Q: The target is the ferredoxin component of the naphthalene 1,2-dioxygenase/salicylate 5-hydroxylase systems.

Target sequence: MTQWLDAAAFDEIEDEDVMRFDHGGHTYAIYRVEDNVYASDGLCTHEHVQLSDGLVMGHVIECPKHNGRFDVRDGRPLCAPVCEKLKTYPAKVEGGRILIEV

Starting nanobody: EVQLVESGGGVVQPGRSLRLSCAASGFHVSVRSMHWVRQAPGKGLEWIGNINTGGNTEYNPSLKSLVTISRDDSTNTLYLQMNSLRAEDTAIYYCAKARTKSPYPDFDYSLIVSWGKGTLVTVSS

In silico complex, binder last:
Amino acid sequence: MTQWLDAAAFDEIEDEDVMRFDHGGHTYAIYRVEDNVYASDGLCTHEHVQLSDGLVMGHVIECPKHNGRFDVRDGRPLCAPVCEKLKTYPAKVEGGRILIEV
Amino acid sequence: EVQLVESGGGVVQPGRSLRLSCAASGFHVSVRSMHWVRQAPGKGLEWIGNINTGGNTEYNPSLKSLVTISRDDSTNTLYLQMNSLRAEDTAIYYCAKARTKSPYPDFDYSLIVSWGKGTLVTVSS
Repeated sequence: MTQWLDAAAFDEIEDEDVMRFDHGGHTYAIYRVEDNVYASDGLCTHEHVQLSDGLVMGHVIECPKHNGRFDVRDGRPLCAPVCEKLKTYPAKVEGGRILIEV
Repeated sequence: EVQLVESGGGVVQPGRSLRLSCAASGFHVSVRSMHWVRQAPGKGLEWIGNINTGGNTEYNPSLKSLVTISRDDSTNTLYLQMNSLRAEDTAIYYCAKARTKSPYPDFDYSLIVSWGKGTLVTVSS
């Protein structure tokens, strides 16, 4: 049903940073906040642009085009009522690798 | 291991065009913002431009009309097309992988996590 994917080395991402990960024809965004990692769909729900080109501020990812904002922990929109919730995926660090469950 | 290997440099006459390639390994070129930077003899680094994870490009305004950056995900390769070359374009050209942040308002070389080894372009009559 679901599987854990090896997305990247933990050392490739820094605090308050985001990177793109593609798998199986789907794009994801991987976030780091302090020593924790998070994952979401890679496209912003409002404009369908890559969130990996956006700005991470604490647990907030800001979309690069229209400043839509989401909490990376659960995907809830933090902007005006026009934003849809962002799908998130369980993520963890094991053996220096970032894994996401999709 | 992350590696970036530039190629396509050499001696070229003024007014000609040249396309540089950057072969990436150890990561997919779409994972991070990819950049071209050059260094002319005796000068500092000059940022040429980037292509972000979504495929959008941004260029140094002084070079915008002369250069084009593209990416081929199937060959994992970054390209720099340069047109109407001038003697002042003589430089070592580097490709670079940067953290995925907006490169604006100021390009900050500390955002670069990996550099290629460079390829020399000499524009000489």

A: All structures and outcomes here are computed rather than measured, with each effect judged by comparing predicted interfaces.

Q: What does S30E+R32L do to the starting nanobody?

A: It comes out behind in the prediction, so the start remains the incumbent. In CDR1, Arg32 forms a salt bridge with target Asp17 and hydrogen bonds to the backbone of target Glu12 and Val18, none of which a leucine side chain can do. Binder Ser30 only grazes target Arg20. The variant has no reliable pose, so its new contacts are unknown.

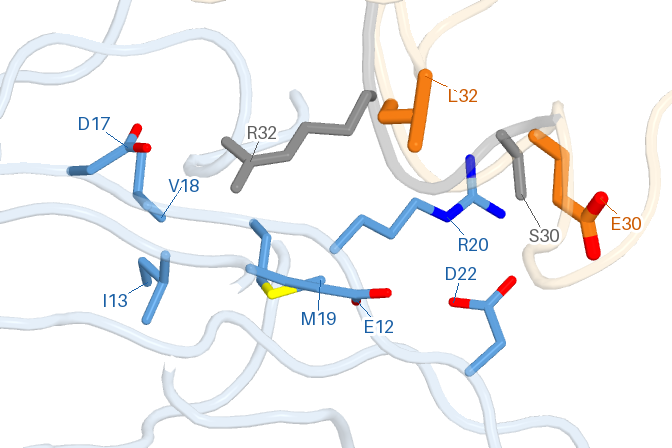
S30E+R32L is overlaid on the starting pose near target Glu12, Asp17 and Arg20, with old side chains gray, new ones orange and target residues blue. In every panel, a dashed line is a polar contact in that particular model; the text goes by what most predictions agree on, which may be fewer bonds.

Q: How does T53M+T100N fare?

A: It is a far poorer predicted binder. Thr53 in CDR2 rests against target Arg20 and Asp53, bonds to both through its backbone, and uses its hydroxyl to hydrogen bond with target Ser52 and Asp53. Thr100 in CDR3 hardly reaches the target. The model cannot place the variant with confidence, but trading that hydroxyl for a longer, nonpolar chain is the likelier cause.

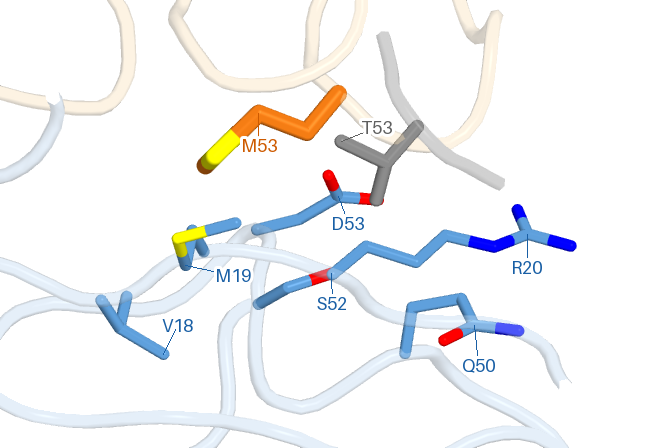
T53M is shown with target Arg20, Ser52 and Asp53.

Q: And R32L+K101R?

A: The pair is expected to reduce affinity. Binder Lys101 merely brushes target Glu16, and arginine preserves its charge. No dependable pose emerges, but both variants containing R32L fall behind, which points toward the loss of Arg32's polar contacts.

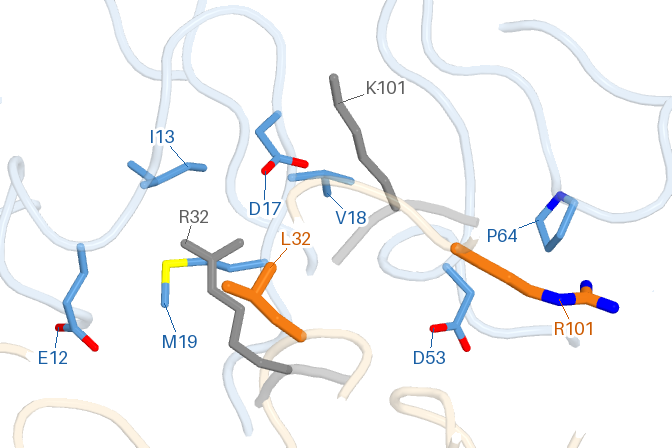
R32L+K101R appears with target Glu12, Asp17, Asp53 and Pro64.

Q: What about F27N+S102K?

A: This variant comes out ahead in the prediction and becomes the incumbent. Neither old residue has a steady contact, whereas Asn27 in CDR1 hydrogen bonds to target Glu12 and Lys102 in CDR3 lightly touches target Leu55. Binder Thr100 gains a bond to the backbone of target Ser52, and binder Arg32 settles against target Met19 while losing its bond to target Val18. An amide donor and an added positive charge both plausibly suit this acidic target, so neither takes sole credit.

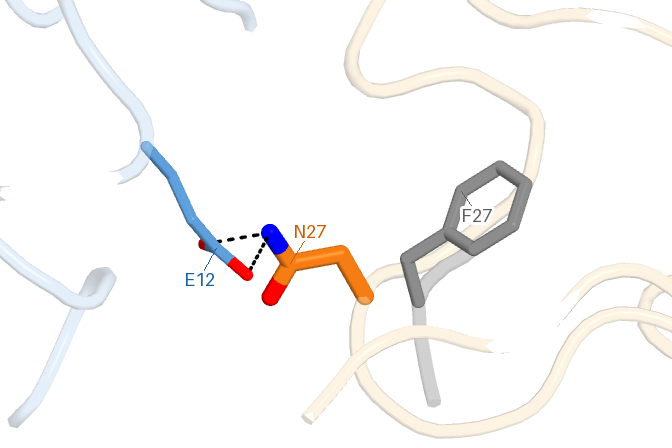
F27N is shown beside target Glu12.

Q: With those two carried forward, what does T53Q+R99N do?

A: By the model, it is much less likely to bind. Arg99 in CDR3 forms salt bridges with target Glu14 and Asp17 and bonds to the backbone of target Asp15 and Glu16. Asparagine lacks that charge and reach, while glutamine may be too long for binder Thr53's niche. With no trustworthy pose, either could be responsible.

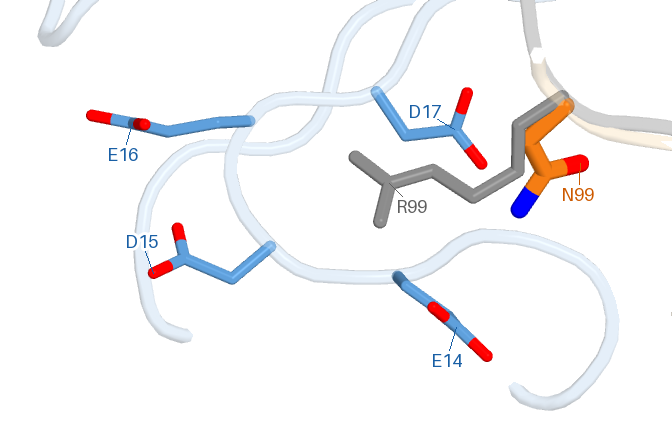
R99N is overlaid on the incumbent's pose beside target Glu14 through Asp17.

Q: How does S30T+N52F compare?

A: It falls far behind in the prediction. Binder Ser30 lies against target Arg20, and Asn52 in CDR2 touches and hydrogen bonds to target Asp53. The new placement is uncertain, but a phenyl ring facing a carboxylate seems more disruptive than threonine's extra methyl group.

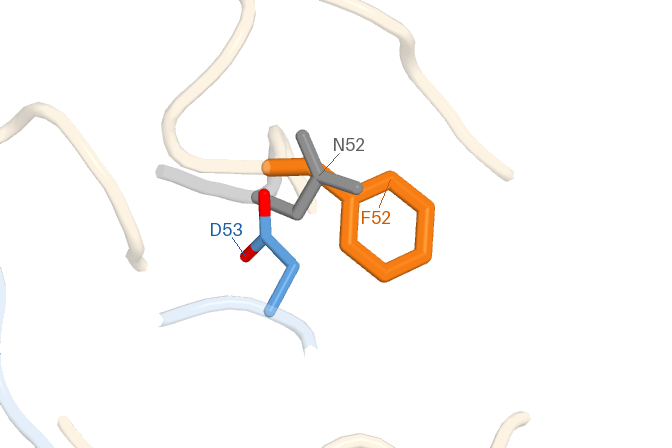
N52F is set on the incumbent's pose next to target Asp53.

Q: What happens with N27Y+T53R?

A: The combination is predicted to be very harmful. It replaces the asparagine bonded to target Glu12 and the threonine bonded to target Ser52 and Asp53, and yields no convincing pose. Arginine might seem suited to an aspartate, but here it could crowd the site and repel target Arg20.

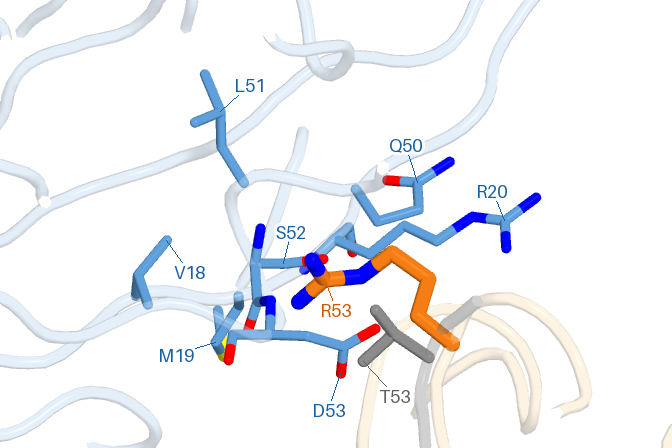
T53R is overlaid on the incumbent's pose among target Arg20, Ser52 and Asp53.

Q: And R32H+T53K?

A: Affinity is expected to drop sharply. Histidine is shorter than binder Arg32 and mostly neutral, making it a doubtful partner for target Asp17. Lysine puts a long chain where binder Thr53 holds a hydroxyl close to the backbone. Both may contribute, though the variant's contacts are unresolved.

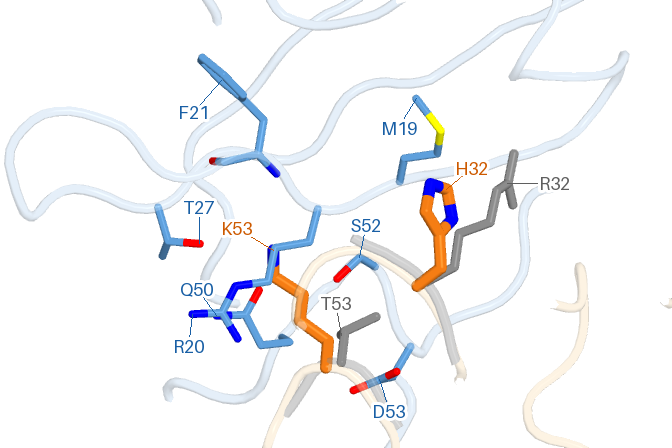
R32H+T53K is laid on the incumbent's pose near target Met19, Arg20 and Asp53.

Q: Where does S30Y+T53D land?

A: Far behind the incumbent in the prediction. Both original residues lean on target Arg20, and the model finds no firm arrangement for their replacements. The new aspartate could attract that arginine, but it would also face target Asp53, a like charge. Tyrosine's bulk may add to the trouble.

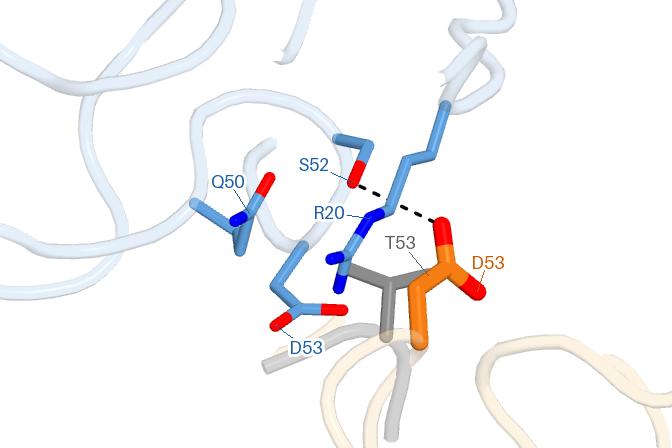
T53D is drawn with target Arg20, Gln50, Ser52 and Asp53.

Q: What is the effect of S30A+R99N?

A: It makes a much poorer predicted binder. Alanine trims the serine beside target Arg20, and asparagine removes the charge paired with target Glu14 and Asp17. There is no secure pose to inspect, but a second setback involving R99N suggests that this incumbent relies on those salt bridges.

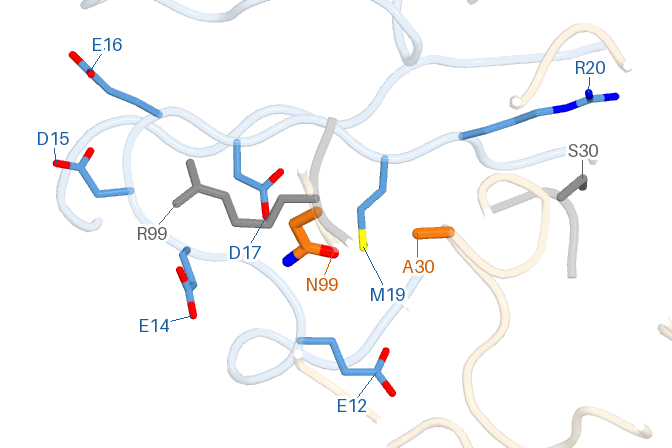
S30A+R99N is overlaid on the incumbent's pose with target Glu14, Asp17 and Arg20.

Q: How about V31R+T53D?

A: This one is far less likely to bind, by the model. Val31 in CDR1 sits against target Met19 and shares a backbone hydrogen bond with target Arg20. Arginine could keep a backbone bond, whereas T53D again puts a negative charge near target Asp53. That makes T53D the stronger suspect, although the variant cannot be reliably positioned.

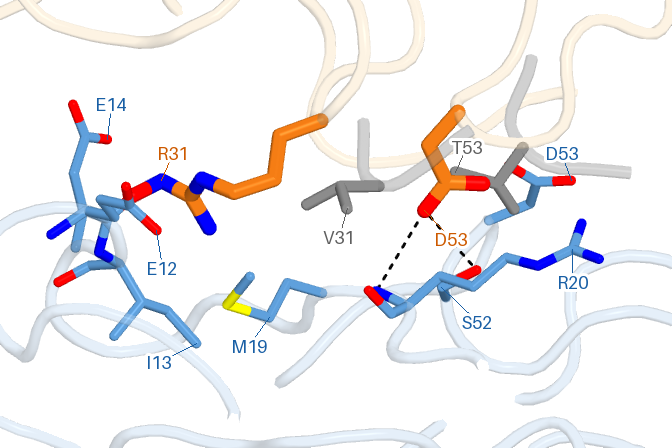
V31R+T53D appears with target Glu12, Met19, Arg20 and Asp53.

Q: What does S30R+G54R give?

A: A large expected loss of affinity. Binder Gly54 in CDR2 bonds through its backbone to target Asp53, and binder Ser30 contacts target Arg20. Two arginines add considerable bulk, and the one at position 30 could repel Arg20, but no clear pose is available to separate these possibilities.

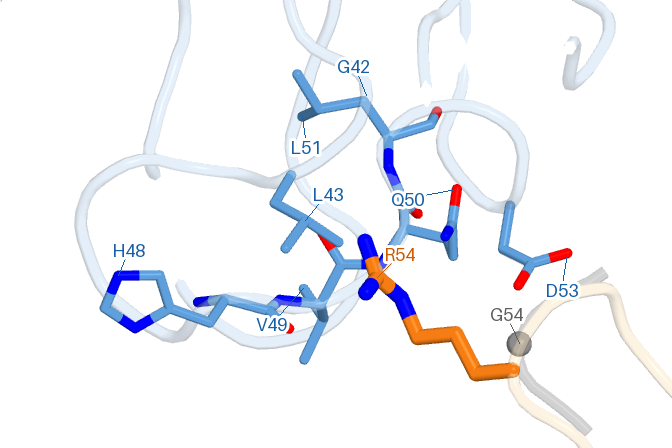
G54R is placed on the incumbent's pose near target Val49, Gln50 and Asp53.

Q: And T53V+G54T?

A: It comes out far behind in the prediction. Valine has nearly threonine's shape but lacks the hydroxyl that bonds to target Ser52 and Asp53, hinting that shape alone is insufficient. The pose is uncertain, however, and a branched residue replacing binder Gly54 could also distort the loop.

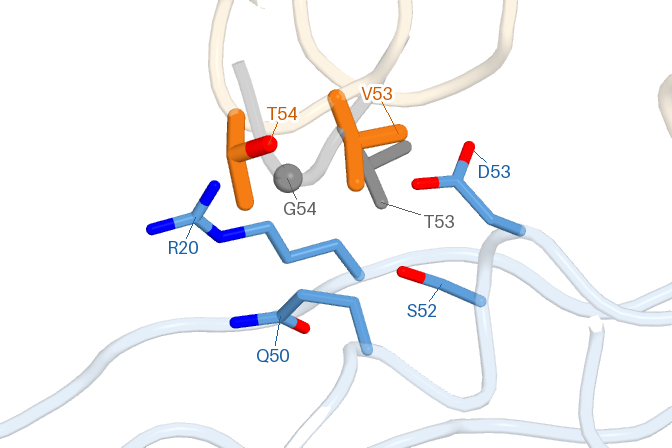
T53V+G54T is shown with target Arg20, Gln50, Ser52 and Asp53.

Q: How does R32S+R99H do?

A: The model predicts it to be highly harmful. Both arginines form salt bridges with target Asp17, and their replacements are shorter and largely uncharged. The variant has no well-defined placement, plausibly because that acidic stretch loses two partners at once.

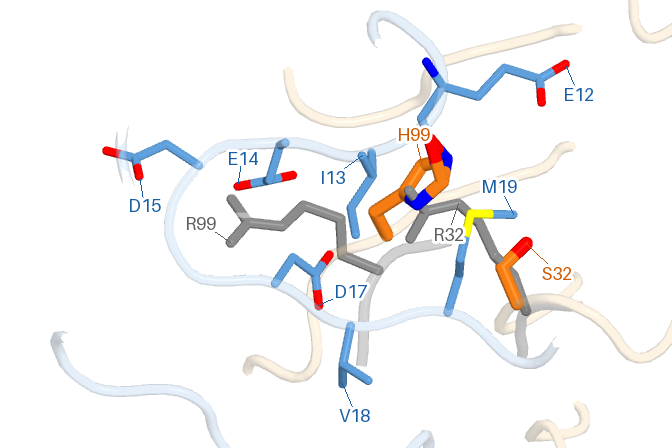
R32S+R99H is drawn beside target Glu12, Glu14 and Asp17.

Q: What about R32I+T100H?

A: It is a far poorer predicted binder. Isoleucine cannot reproduce Arg32's salt bridge to target Asp17. Histidine replaces binder Thr100, which in this incumbent bonds to the backbone of target Ser52 and rests on target Asp53 and Gly54. Either change could matter, and the new contacts cannot be read with confidence.

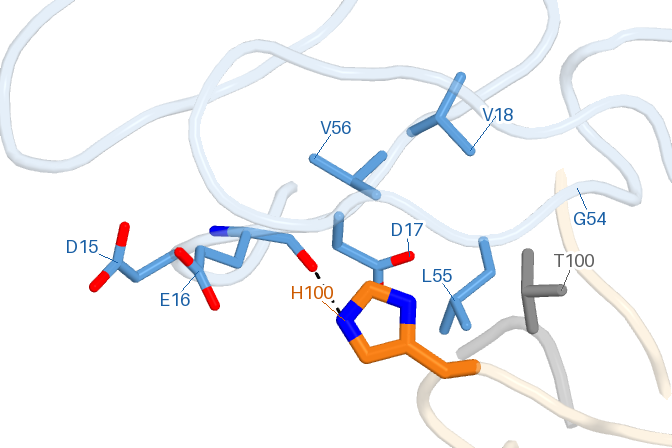
T100H appears with target Glu16, Asp17, Gly54 and Leu55.

Q: What comes of V31R+V113S?

A: It is expected to enhance affinity and becomes the incumbent. Binder Arg31 keeps valine's contact with target Met19 and its backbone bond to target Arg20. It adds a salt bridge to target Glu12, a bond to the backbone of target Ala7 and packing against Arg20. Ser113 in CDR3 meets target Glu14, where valine had no stable contact, so both mutations may help.

The pose also shifts. Binder His28 gains a backbone bond to target Glu12, while binder Asn27 now touches Glu12 without bonding. Binder Arg32 switches its hydrogen bond from the backbone of target Glu12 to that of Val18, and binder Ser30 loses its packing against target Arg20.

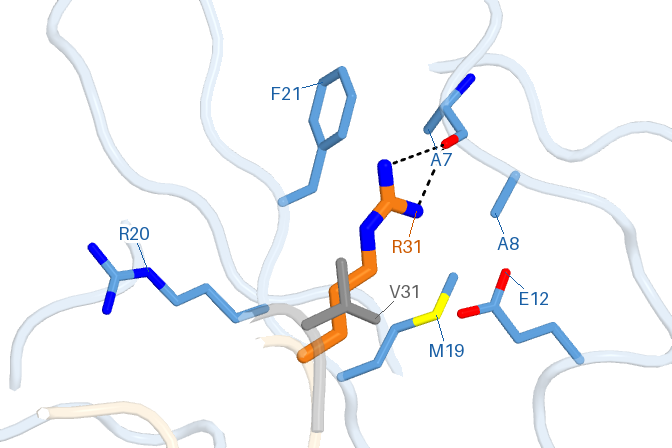
V31R is shown among target Ala7, Glu12, Met19 and Arg20.

Q: On that background, what does G54E+T100N do?

A: It is a better predicted binder and takes over as incumbent. Binder Glu54 lies against target Gln50, but gives up glycine's backbone bond to target Asp53 and brings a like charge near it. Asn100 loses threonine's faint contact with that aspartate. Elsewhere, binder His28 gains a side-chain bond to target Glu12 and binder Arg99 a bond to the backbone of target Glu16, while binder Arg31 loses its salt bridge. These mixed changes do not clearly explain the gain.

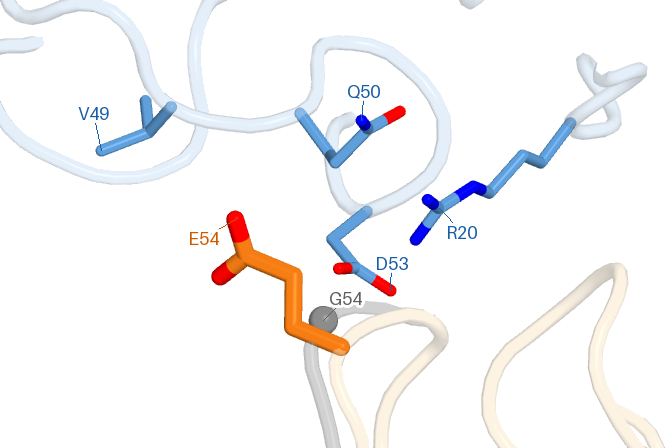
G54E is drawn with target Arg20, Val49, Gln50 and Asp53.

Q: How does S33D+R99Y compare with that incumbent?

A: It is much less likely to bind, by the model. Binder Arg99 now forms a salt bridge with target Glu16 and bonds to the backbone of target Glu16 and Val56, while Ser33 in CDR1 skims target Asp53. No credible pose results. Tyrosine may fit poorly, or the added aspartate may be repelled by Asp53.

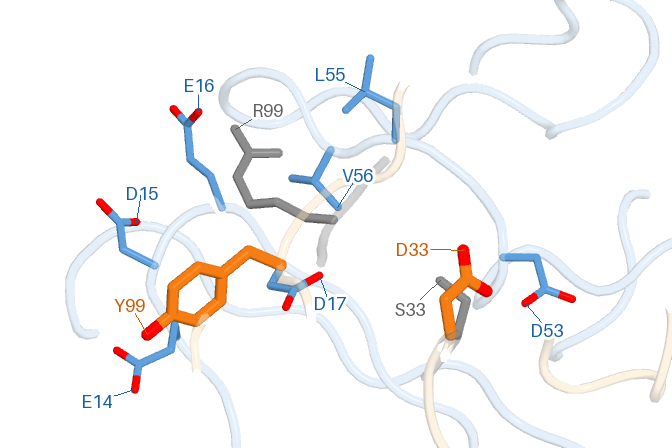
S33D+R99Y appears with target Glu16, Asp17, Asp53 and Val56.

Q: And R99S+K102Y?

A: It is predicted to be harmless, coming out about level, so the incumbent stays. Ser99 gives up the salt bridge but bonds to the backbone of target Gly54 and touches target Leu55. Tyr102 grazes target Leu55 and Glu62, where lysine had no lasting contact. Binder Asn100 gains packing and a backbone bond with target Asp53, and binder Val2 meets target Glu12, while binder Lys101 loses its contact with target Gly54 and its salt bridge to Glu62. The gains seem to offset the losses, so Arg99 is replaceable in this setting.

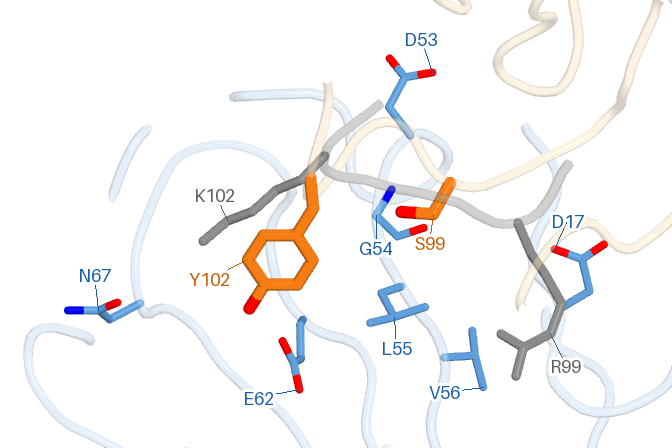
R99S+K102Y is shown with target Gly54, Leu55 and Glu62.

Q: Which design is best overall?

A: The one carrying F27N+V31R+G54E+T100N+S102K+V113S. It comes out far ahead of the start in the prediction, with a confidently modelled interface.

Its sequence: EVQLVESGGGVVQPGRSLRLSCAASGNHVSRRSMHWVRQAPGKGLEWIGNINTEGNTEYNPSLKSLVTISRDDSTNTLYLQMNSLRAEDTAIYYCAKARNKKPYPDFDYSLISSWGKGTLVTVSS

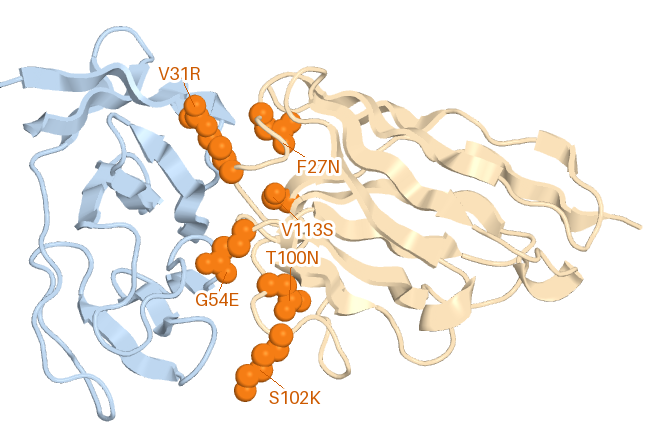
The whole final complex shows the target in pale blue, the binder in pale orange and side chains that differ from the start as orange spheres.

Q: What does this target want from a binder?

A: The predictions favor hydrogen-bond donors and well-placed positive charges along its acidic surface. Binder Arg32 and Lys97 pair with target Asp17, binder Arg99 with target Glu16, and binder Lys101 with target Glu62. Polar Asn27 and His28 meet target Glu12, the long Arg31 spans target Ala7 and Arg20, and the small Ser113 touches target Glu14. In CDR2, the model favors Thr53, whose compact, hydroxyl-bearing side chain fits among target Arg20, Ser52 and Asp53, with Asn52 alongside.

They disfavor replacing binder Thr53 or Arg32, since every variant that does so falls behind, and they suggest avoiding an aromatic ring at position 52 or an acid at 33. Other positions depend on context: glutamate at 54 appears in an improved variant while arginine and threonine appear in much poorer ones, and Arg99 is lost without predicted cost only in R99S+K102Y. Because every mutation comes with a partner, these single-position preferences remain inferences.